A phenylalanine on one of the target's helices, surrounded by leucines and isoleucines, is the landmark of this binding site. The target is a transcriptional repressor from an Oceanospirillaceae bacterium, possibly one domain of it, and the binder is a 63-residue minibinder that meets it with two helices. Every structure here is a model, and computation alone decides whether a change helps, harms or maintains binding.

Target: MKDAASLKLGRLLQLVRSIESELDIQSLSKAEKVLFTSIIDLFPDPHAAVSLTEILSHPDVESMPQATVYRCLRELQLKKLIRHEGSRGSGIYKLA

Starting binder: MSESLRRLMRKARQLGEEIEDLVETVRREPLDEPLEAVLRRAIRELKVFHKFTEDIIAIRAAQ

The two are predicted to dock like this:
């Protein structure tokens, strides 16, 4: 290695892989991770609910193509990180 | 608290510390512009992952 930063990055990536193993969650895309953390920002109480309107208005989600947001929401639900609340089409989400 | 959650918490703390160490290393190191840009992008992605990990930890700790 010619520089310390690149060496440190390599070791950090090994730590990331170790953490991924401990999480034991199906792999998430970067967009899915950003969407999930944005949803968590909206309600720190694990029993709270958040609306689709609130999610779409979050600064980190607002710039995402809406098709990407809807696809990521479905993936987070399939991976059991969030769940849809109430009647079909209600647009209300909770932590799974 | 389960032992697996404790291990995850220790690794997340280590991750946060090592990200900050990398940030400081990049600040001090004379790097060419393309390499610095790659490292700054990697740091941003590591910070997203760290926040994601902390959020999962908080959820599991509350269950």
């Amino acid at each position: 290695m010619k520089d310390a930063a690149s060496l440190k990055l390599g070791r950090l990536l090994q730590l990331v892989r170790s953490i991924e193993s401990e999480l034991d969650i199906q792999s998430l895309s970067k967009a899915e991770k950003v969407l999930f953390t944005s949803i968590i920002d909206l309600f720190p109480d694990p029993h709270a609910a958040v609306s689709l309107t609130e999610i779409l208005s979050h600064p980190d989600v607002e710039s995402m193509p809406q098709a990407t947001v809807y696809r990521c929401l479905r993936e987070l639900q399939l991976k059991k990180l969030i769940r849809h609340e109430g009647s079909r089409g209600s647009g209300i989400y909770k932590l799974a | 608290m389960s032992e697996s959650l404790r291990r995850l918490m220790r690794k997340a703390r280590q991750l946060g510390e090592e990200i900050e160490d990398l940030v400081e290393t990049v600040r001090r190191e004379p790097l060419d512009e393309p390499l610095e840009a790659v490292l700054r992008r990697a740091i941003r992605e590591l910070k997203v992952f760290h926040k994601f990990t902390e959020d999962i930890i908080a959820i599991r700790a509350a269950q």

The binder's first helix runs along the target from Ala5 to Leu23, while its second lies against that phenylalanine, Phe36, and nearby Ile40. Substitutions are always in the binder, and each variant is compared with the parent, the best design so far.

## Variant 1: positions 18, 53, 55 and 56

In p.Glu18Gln/p.Thr53Val/p.Asp55Phe/p.Ile56Val, the outgoing residues touch the target at Leu12 (Glu18), Ile19 (Thr53), Ile40 (Asp55) and Leu23, Ile25 and Phe36 (Ile56). The combination is predicted to be beneficial and becomes the parent.

Gln18 and Val53 keep the same partners, and Val56 only grazes target Leu23. Phe55 reaches the target's Phe43, Asp45, Pro46 and Leu95. A ring probably suits this largely nonpolar patch better than a carboxylate, though the four substitutions share the credit.

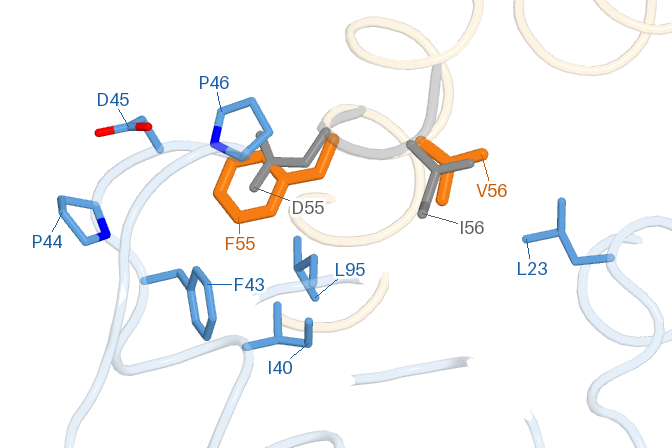
p.Asp55Phe/p.Ile56Val near target Leu23, Ile40, Phe43, Pro46 and Leu95, with old side chains gray, new ones orange and target residues blue. Dashes in these pictures mark polar contacts in a single prediction; some don't hold up in repeat predictions, and the text doesn't count them.

## Variant 2: positions 4, 18, 56 and 59

Next comes p.Ser4Arg/p.Gln18Phe/p.Val56Met/p.Ile59Phe. Ser4 and Val56 skim target Glu22 and Leu23 respectively, Gln18 rests on target Leu12, and Ile59 on target Pro46. The prediction is deleterious.

Yet Arg4 forms salt bridges with target Glu22 and Asp24, Phe18 covers target Arg11, Leu12 and Leu15, and Met56 and Phe59 also gain partners. These contacts do not explain the decline.

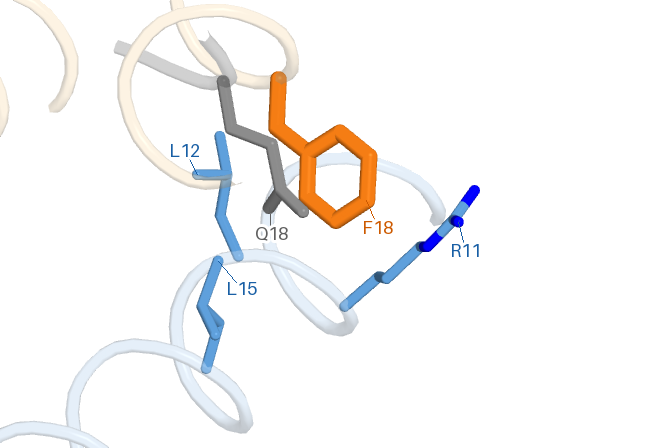
p.Gln18Phe beside target Arg11, Leu12 and Leu15.

## Variant 3: positions 15 and 55

The pair p.Leu15Ile/p.Phe55Ala alters a leucine lying on target Leu15 and Ile19, and the ring spanning target Phe43, Asp45, Pro46 and Leu95. It is predicted to be strongly deleterious.

Ile15 keeps both partners, whereas Ala55 touches only target Phe36 and Ile40. Losing the ring's reach is the likelier cause.

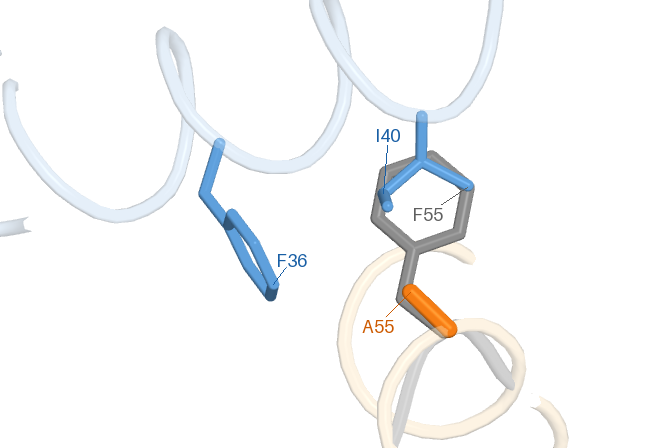
p.Phe55Ala with target Phe36 and Ile40.

## Variant 4: positions 18, 35, 41 and 52

Before p.Gln18Arg/p.Leu35Ala/p.Arg41Ser/p.Phe52Leu, Gln18 meets target Leu12, Leu35 brushes target Asp3 and Ser6, Arg41 pairs with target Asp60, and Phe52 sits among target Leu23, Ile25, Phe36 and Ile40. The predicted effect is highly deleterious.

Arg18 stays on target Leu12, Ala35 and Ser41 make no lasting contact, and Leu52 retains target Phe36 and Ile40. The missing salt bridge may contribute, but no single cause can be separated.

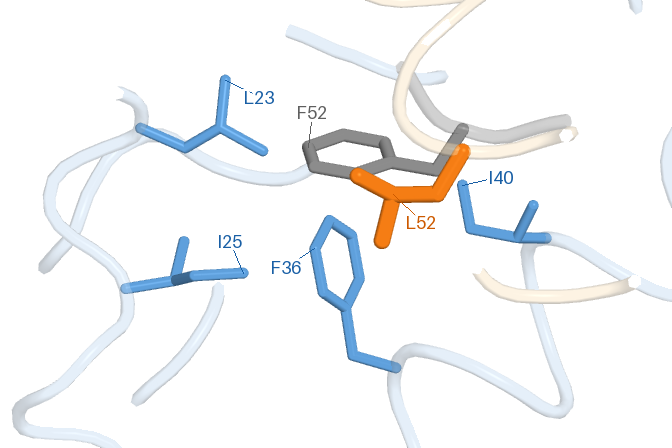
p.Phe52Leu among target Leu23, Ile25, Phe36 and Ile40.

## Variant 5: positions 8, 18, 26 and 41

In p.Leu8Asp/p.Gln18Lys/p.Val26Leu/p.Arg41Lys, the original residues contact the target's Leu23, Leu12, Ala5 (faintly) and Asp60, in that order. Modelling finds the set strongly deleterious.

Asp8 places a negative charge against target Leu23 and near target Glu22, plausibly paying for both burial and repulsion. Lys41 lets go of target Asp60, Lys18 touches target Leu12 and Leu15, and Leu26 changes little.

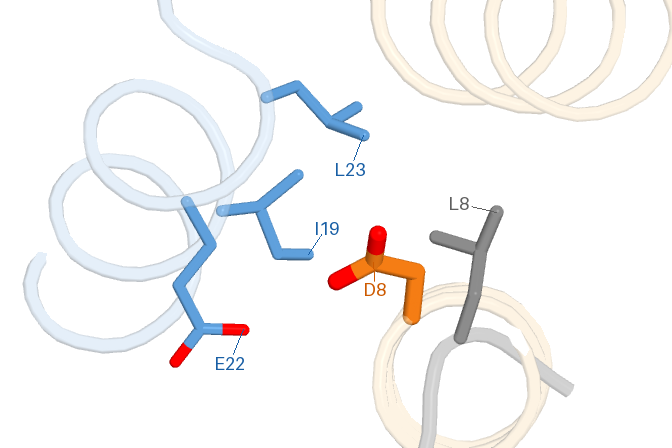
p.Leu8Asp near target Ile19, Glu22 and Leu23.

## Variant 6: positions 21, 49, 52 and 56

Here the substitutions are p.Asp21Asn/p.Phe49Asn/p.Phe52Leu/p.Val56Ala. Asp21 forms a salt bridge with target Lys8, Phe49 lies over target Val16, Ile19 and Glu20, Phe52 adjoins target Phe36, and Val56 grazes target Leu23. A large deleterious effect is predicted.

Asn21 keeps a hydrogen bond to target Lys8, Leu52 shifts toward target Leu28 and Lys33, and Ala56 meets target Leu23. Asn49 holds target Val16 and hydrogen-bonds to Lys33 but leaves Ile19 and Glu20, probably a poor exchange for the ring's packing.

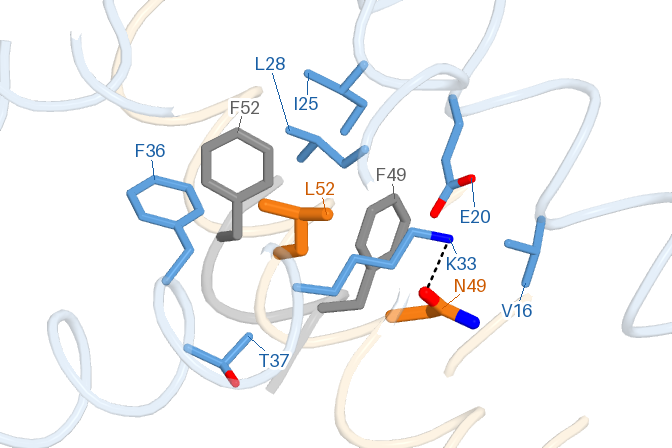
p.Phe49Asn/p.Phe52Leu with target Val16, Glu20, Leu28, Lys33 and Phe36.

## Variant 7: positions 19, 29, 52 and 56

With p.Ile19Met/p.Glu29Lys/p.Phe52Ile/p.Val56Ile, the starting contacts are Ile19 on target Leu12, Glu29 hydrogen-bonded to the backbone of target Ala4 and Ala5, Phe52 around target Phe36, and Val56 lightly on target Leu23. This variant is predicted to be markedly deleterious.

Met19 and Ile56 keep their partners, while Lys29 disengages. Ile52 moves to the target's Lys33, Phe36 and Thr37, away from Ile40, so a side chain branched near the backbone may fit poorly here.

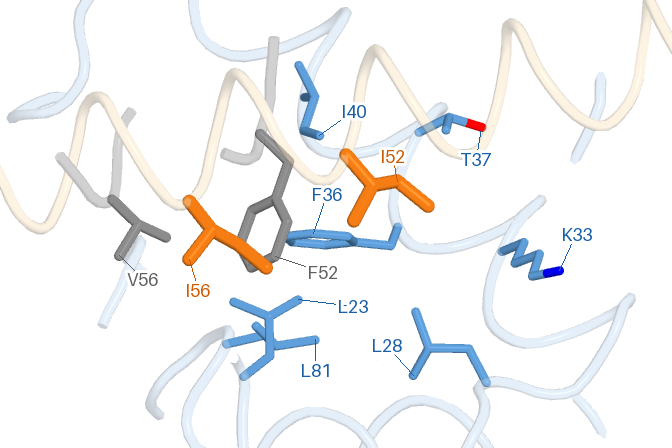
p.Phe52Ile/p.Val56Ile near target Leu23, Lys33, Phe36, Thr37 and Ile40.

## Variant 8: positions 29, 39, 49 and 51

The set p.Glu29His/p.Leu39Trp/p.Phe49Trp/p.Lys51Leu replaces Glu29 at target Ala4 and Ala5, Leu39 on target Ala5 and Leu9, and Phe49 on target Val16, Ile19 and Glu20. It also replaces Lys51, which hydrogen-bonds to the backbone of target Ile40, Asp41 and Phe43. The computed outcome is strongly deleterious.

His29 touches target Met1, and Trp39 adds target Ser6. Trp49 turns to target Ile25 and Thr37, perhaps too bulky for the original spot. Leu51 packs against target Ile40 but has no amine to bond with backbone carbonyls.

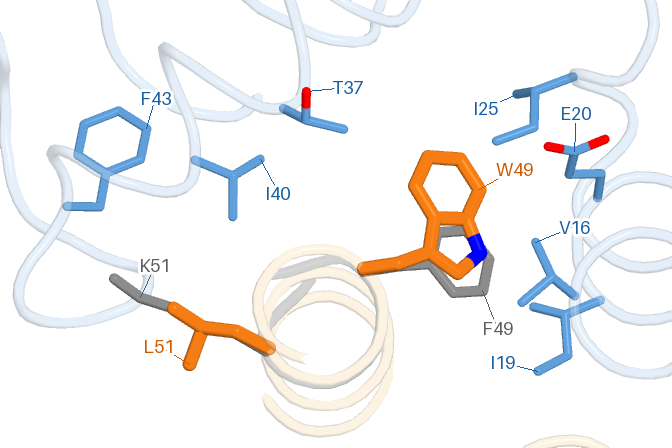
p.Phe49Trp/p.Lys51Leu with target Val16, Ile19, Ile25, Thr37 and Ile40.

## Variant 9: positions 7, 18, 49 and 51

Ahead of p.Arg7Tyr/p.Gln18Gly/p.Phe49Tyr/p.Lys51Glu, Arg7 pairs with target Glu22, Gln18 meets target Leu12, Phe49 covers target Val16, Ile19 and Glu20, and Lys51 holds the backbone around target Asp41. Together they are predicted to be very deleterious.

Tyr7 gives up the salt bridge, as does unchanged binder Lys11. Gly18 hardly reaches target Leu12, and Tyr49 loses target Ile19. Glu51 detaches, as expected of an acid facing carbonyl oxygens. Any of these could contribute.

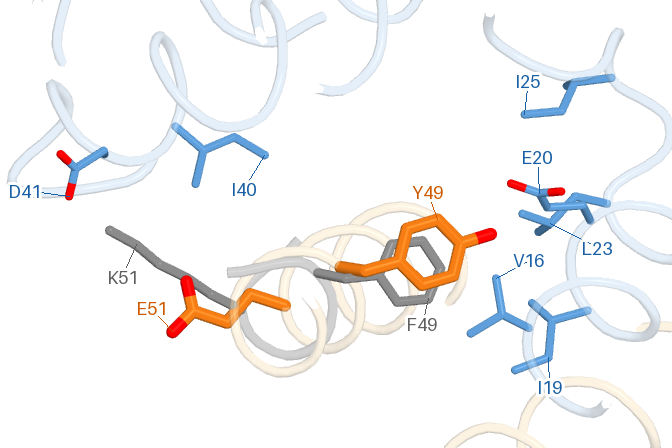
p.Phe49Tyr/p.Lys51Glu near target Val16, Ile19, Glu20, Ile40 and Asp41.

## Variant 10: positions 51 and 55

The pair p.Lys51Ile/p.Phe55Ile changes two neighbors on one helix face, the lysine bonded to the backbone of target Ile40, Asp41 and Phe43, and the ring on target Phe43, Asp45, Pro46 and Leu95. A sharply deleterious effect is predicted.

Ile51 has no stable partner, and Ile55 just brushes target Ile40 and Leu95. Hydrophobicity alone apparently cannot replace hydrogen bonding and reach.

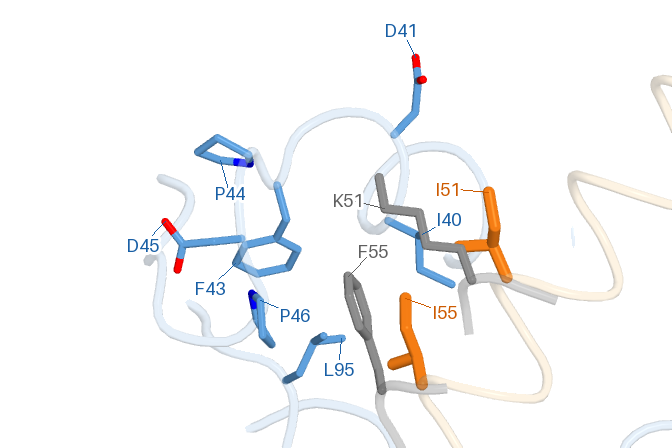
p.Lys51Ile/p.Phe55Ile beside target Ile40, Asp41, Phe43, Pro46 and Leu95.

## Variant 11: positions 21 and 52

In p.Asp21Glu/p.Phe52Leu, the aspartate starts paired with target Lys8 and the phenylalanine among target Leu23, Ile25, Phe36 and Ile40. The change is predicted to be neutral, and the parent stays.

Glu21 scarcely touches target Lys8, and Leu52 keeps only target Phe36 and Ile40. The salt bridge and the other packing thus seem dispensable, and Leu52 alone is unlikely to explain variants 4 and 6.

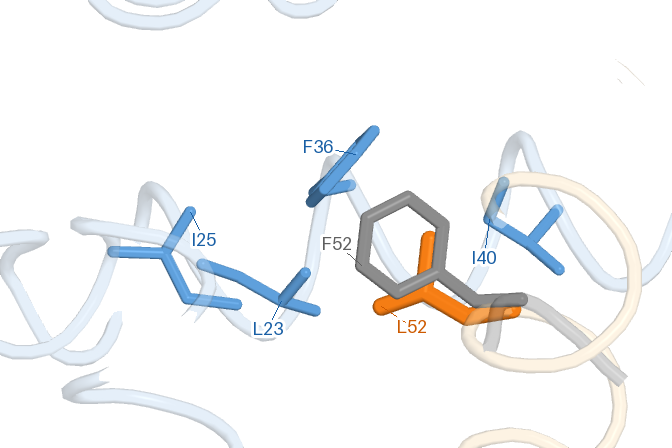
p.Phe52Leu with target Leu23, Ile25, Phe36 and Ile40.

## Variant 12: positions 7, 15, 26 and 49

The residues replaced in p.Arg7Asn/p.Leu15Phe/p.Val26Pro/p.Phe49Leu touch, in order, the target's Glu22; Leu15 and Ile19; Ala5, faintly; and Val16, Ile19 and Glu20. The prediction is strongly deleterious.

Asn7 loses the salt bridge, Phe15 shifts onto target Leu12, Val16 and Ile19, and Leu49 keeps only target Val16. Pro26 makes no lasting contact and may distort its helix, which would fit binder Leu22 leaving target Leu9 and Leu12.

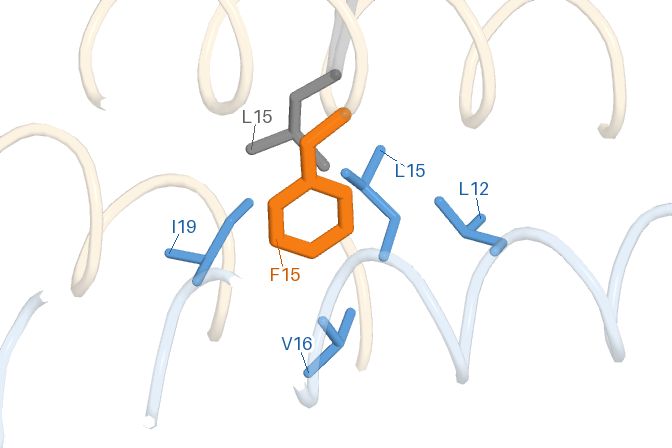
p.Leu15Phe among target Leu12, Leu15, Val16 and Ile19.

## Variant 13: positions 49 and 55

Two rings are exchanged in p.Phe49Leu/p.Phe55Asp, one on target Val16, Ile19 and Glu20, the other on target Phe43, Asp45, Pro46 and Leu95. The result is predicted to be heavily deleterious.

Leu49 touches target Val16 and Lys33, and Asp55 only target Ile40, as in the starting design. Reduced nonpolar coverage at either position, or both, is the likely reason.

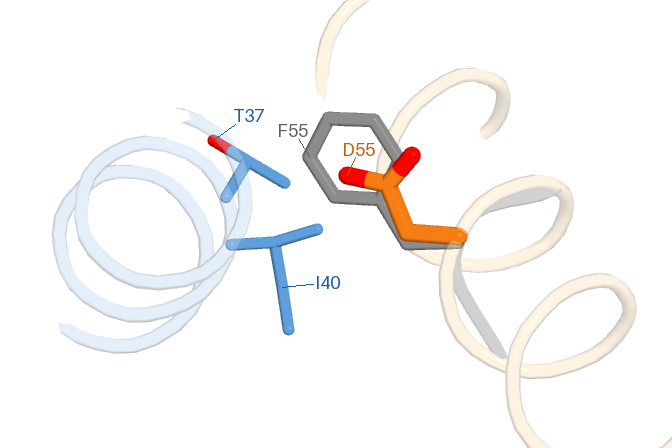
p.Phe55Asp near target Thr37 and Ile40.

## Variant 14: positions 22 and 52

In p.Leu22Phe/p.Phe52Tyr, the leucine lies on target Ala5, Leu9 and Leu12, and the phenylalanine among target Leu23, Ile25, Phe36 and Ile40. This pair is predicted to be beneficial and is carried forward as the new parent.

Phe22 has the same partners and may cover them more fully. Tyr52 keeps target Phe36 and Ile40, trading the other two for Leu95. Either could supply the gain, which comes despite binder Glu29 losing its hydrogen bonds to the target backbone.

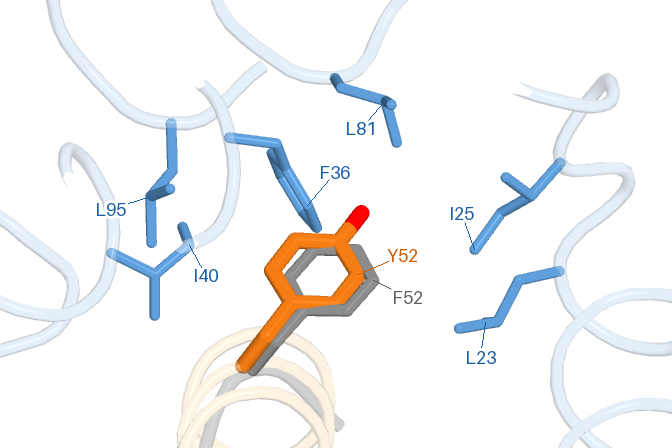
p.Phe52Tyr with target Leu23, Ile25, Phe36, Ile40 and Leu95.

## Variant 15: positions 45 and 48

Before p.Glu45Gln/p.Val48Ala, Glu45 has no stable target partner and Val48 rests on target Thr37 and Ile40. The predicted effect is neutral, leaving the parent in place.

Gln45 skims target Val34, Thr37 and Asp60, while Ala48 touches target Thr37 and Asp41. Both positions appear tolerant of modest changes.

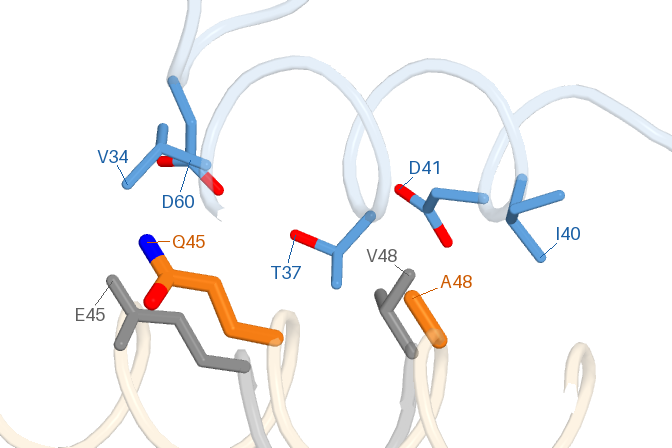
p.Glu45Gln/p.Val48Ala near target Val34, Thr37, Ile40, Asp41 and Asp60.

## Variant 16: positions 22, 52, 57 and 59

The set p.Phe22Leu/p.Tyr52Phe/p.Ile57Ala/p.Ile59Arg alters Phe22 on target Ala5, Leu9 and Leu12, Tyr52 on target Phe36, Ile40 and Leu95, the noncontacting Ile57, and Ile59 on target Pro46 and Leu95. It is predicted to be strongly deleterious.

Leu22 and Phe52 resume their earlier contacts, undoing variant 14. Ala57 stays off the target, and Arg59 only grazes target Pro46, His47, Leu95 and Ala96, so lost nonpolar packing there may add to the cost.

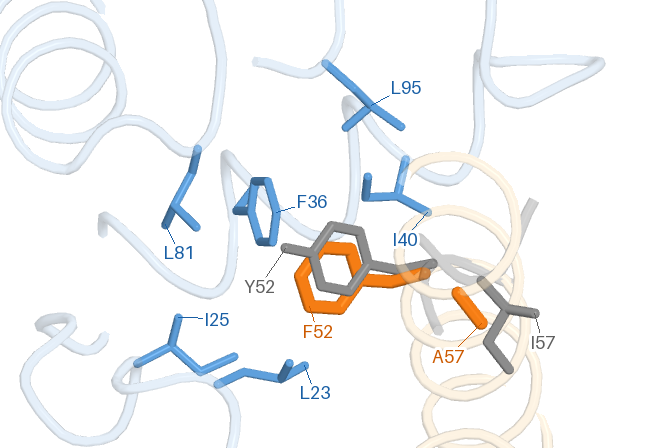
p.Tyr52Phe/p.Ile57Ala with target Leu23, Ile25, Phe36, Ile40 and Leu95.

## What the target wants

The best design is variant 14, carrying p.Glu18Gln/p.Leu22Phe/p.Phe52Tyr/p.Thr53Val/p.Asp55Phe/p.Ile56Val. It is predicted to be far better than the start, and its interface is modelled with confidence.

Final binder: MSESLRRLMRKARQLGEQIEDFVETVRREPLDEPLEAVLRRAIRELKVFHKYVEFVIAIRAAQ

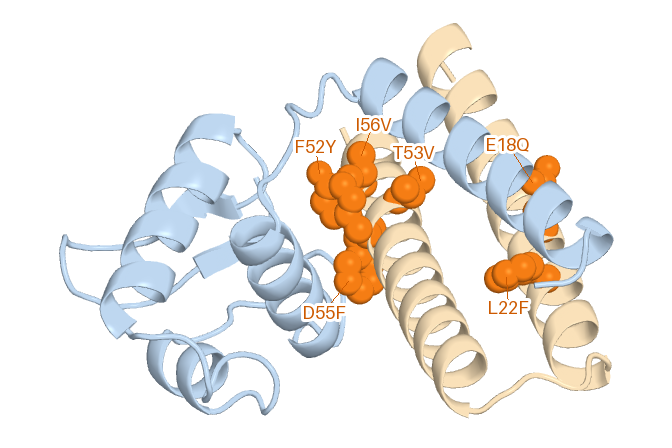
The final complex, with the target pale blue, the binder pale orange and side chains that differ from the start as orange spheres.

The predictions favor binder rings on four largely nonpolar patches: Phe22 on target Ala5, Leu9 and Leu12; Phe49 on target Val16, Ile19 and Glu20; Tyr52 on target Phe36, Ile40 and Leu95; and Phe55 on target Phe43, Pro46 and Leu95. Position 52 also appears to tolerate leucine. Aliphatic side chains at binder positions 8, 15, 53 and 59 complete the packing. The favored polar contacts are binder Lys51 to the backbone of target Ile40, Asp41 and Phe43, and binder Arg7 and Lys11 to target Glu22.

The predictions argue against replacing binder Phe49, Lys51 or Phe55, putting an acid near target Glu22 or a charge at binder position 59, and introducing proline into a helix. Because these substitutions all come in groups, each warning is an inference, best supported at positions 49, 51 and 55, where several different replacements all accompany large predicted losses.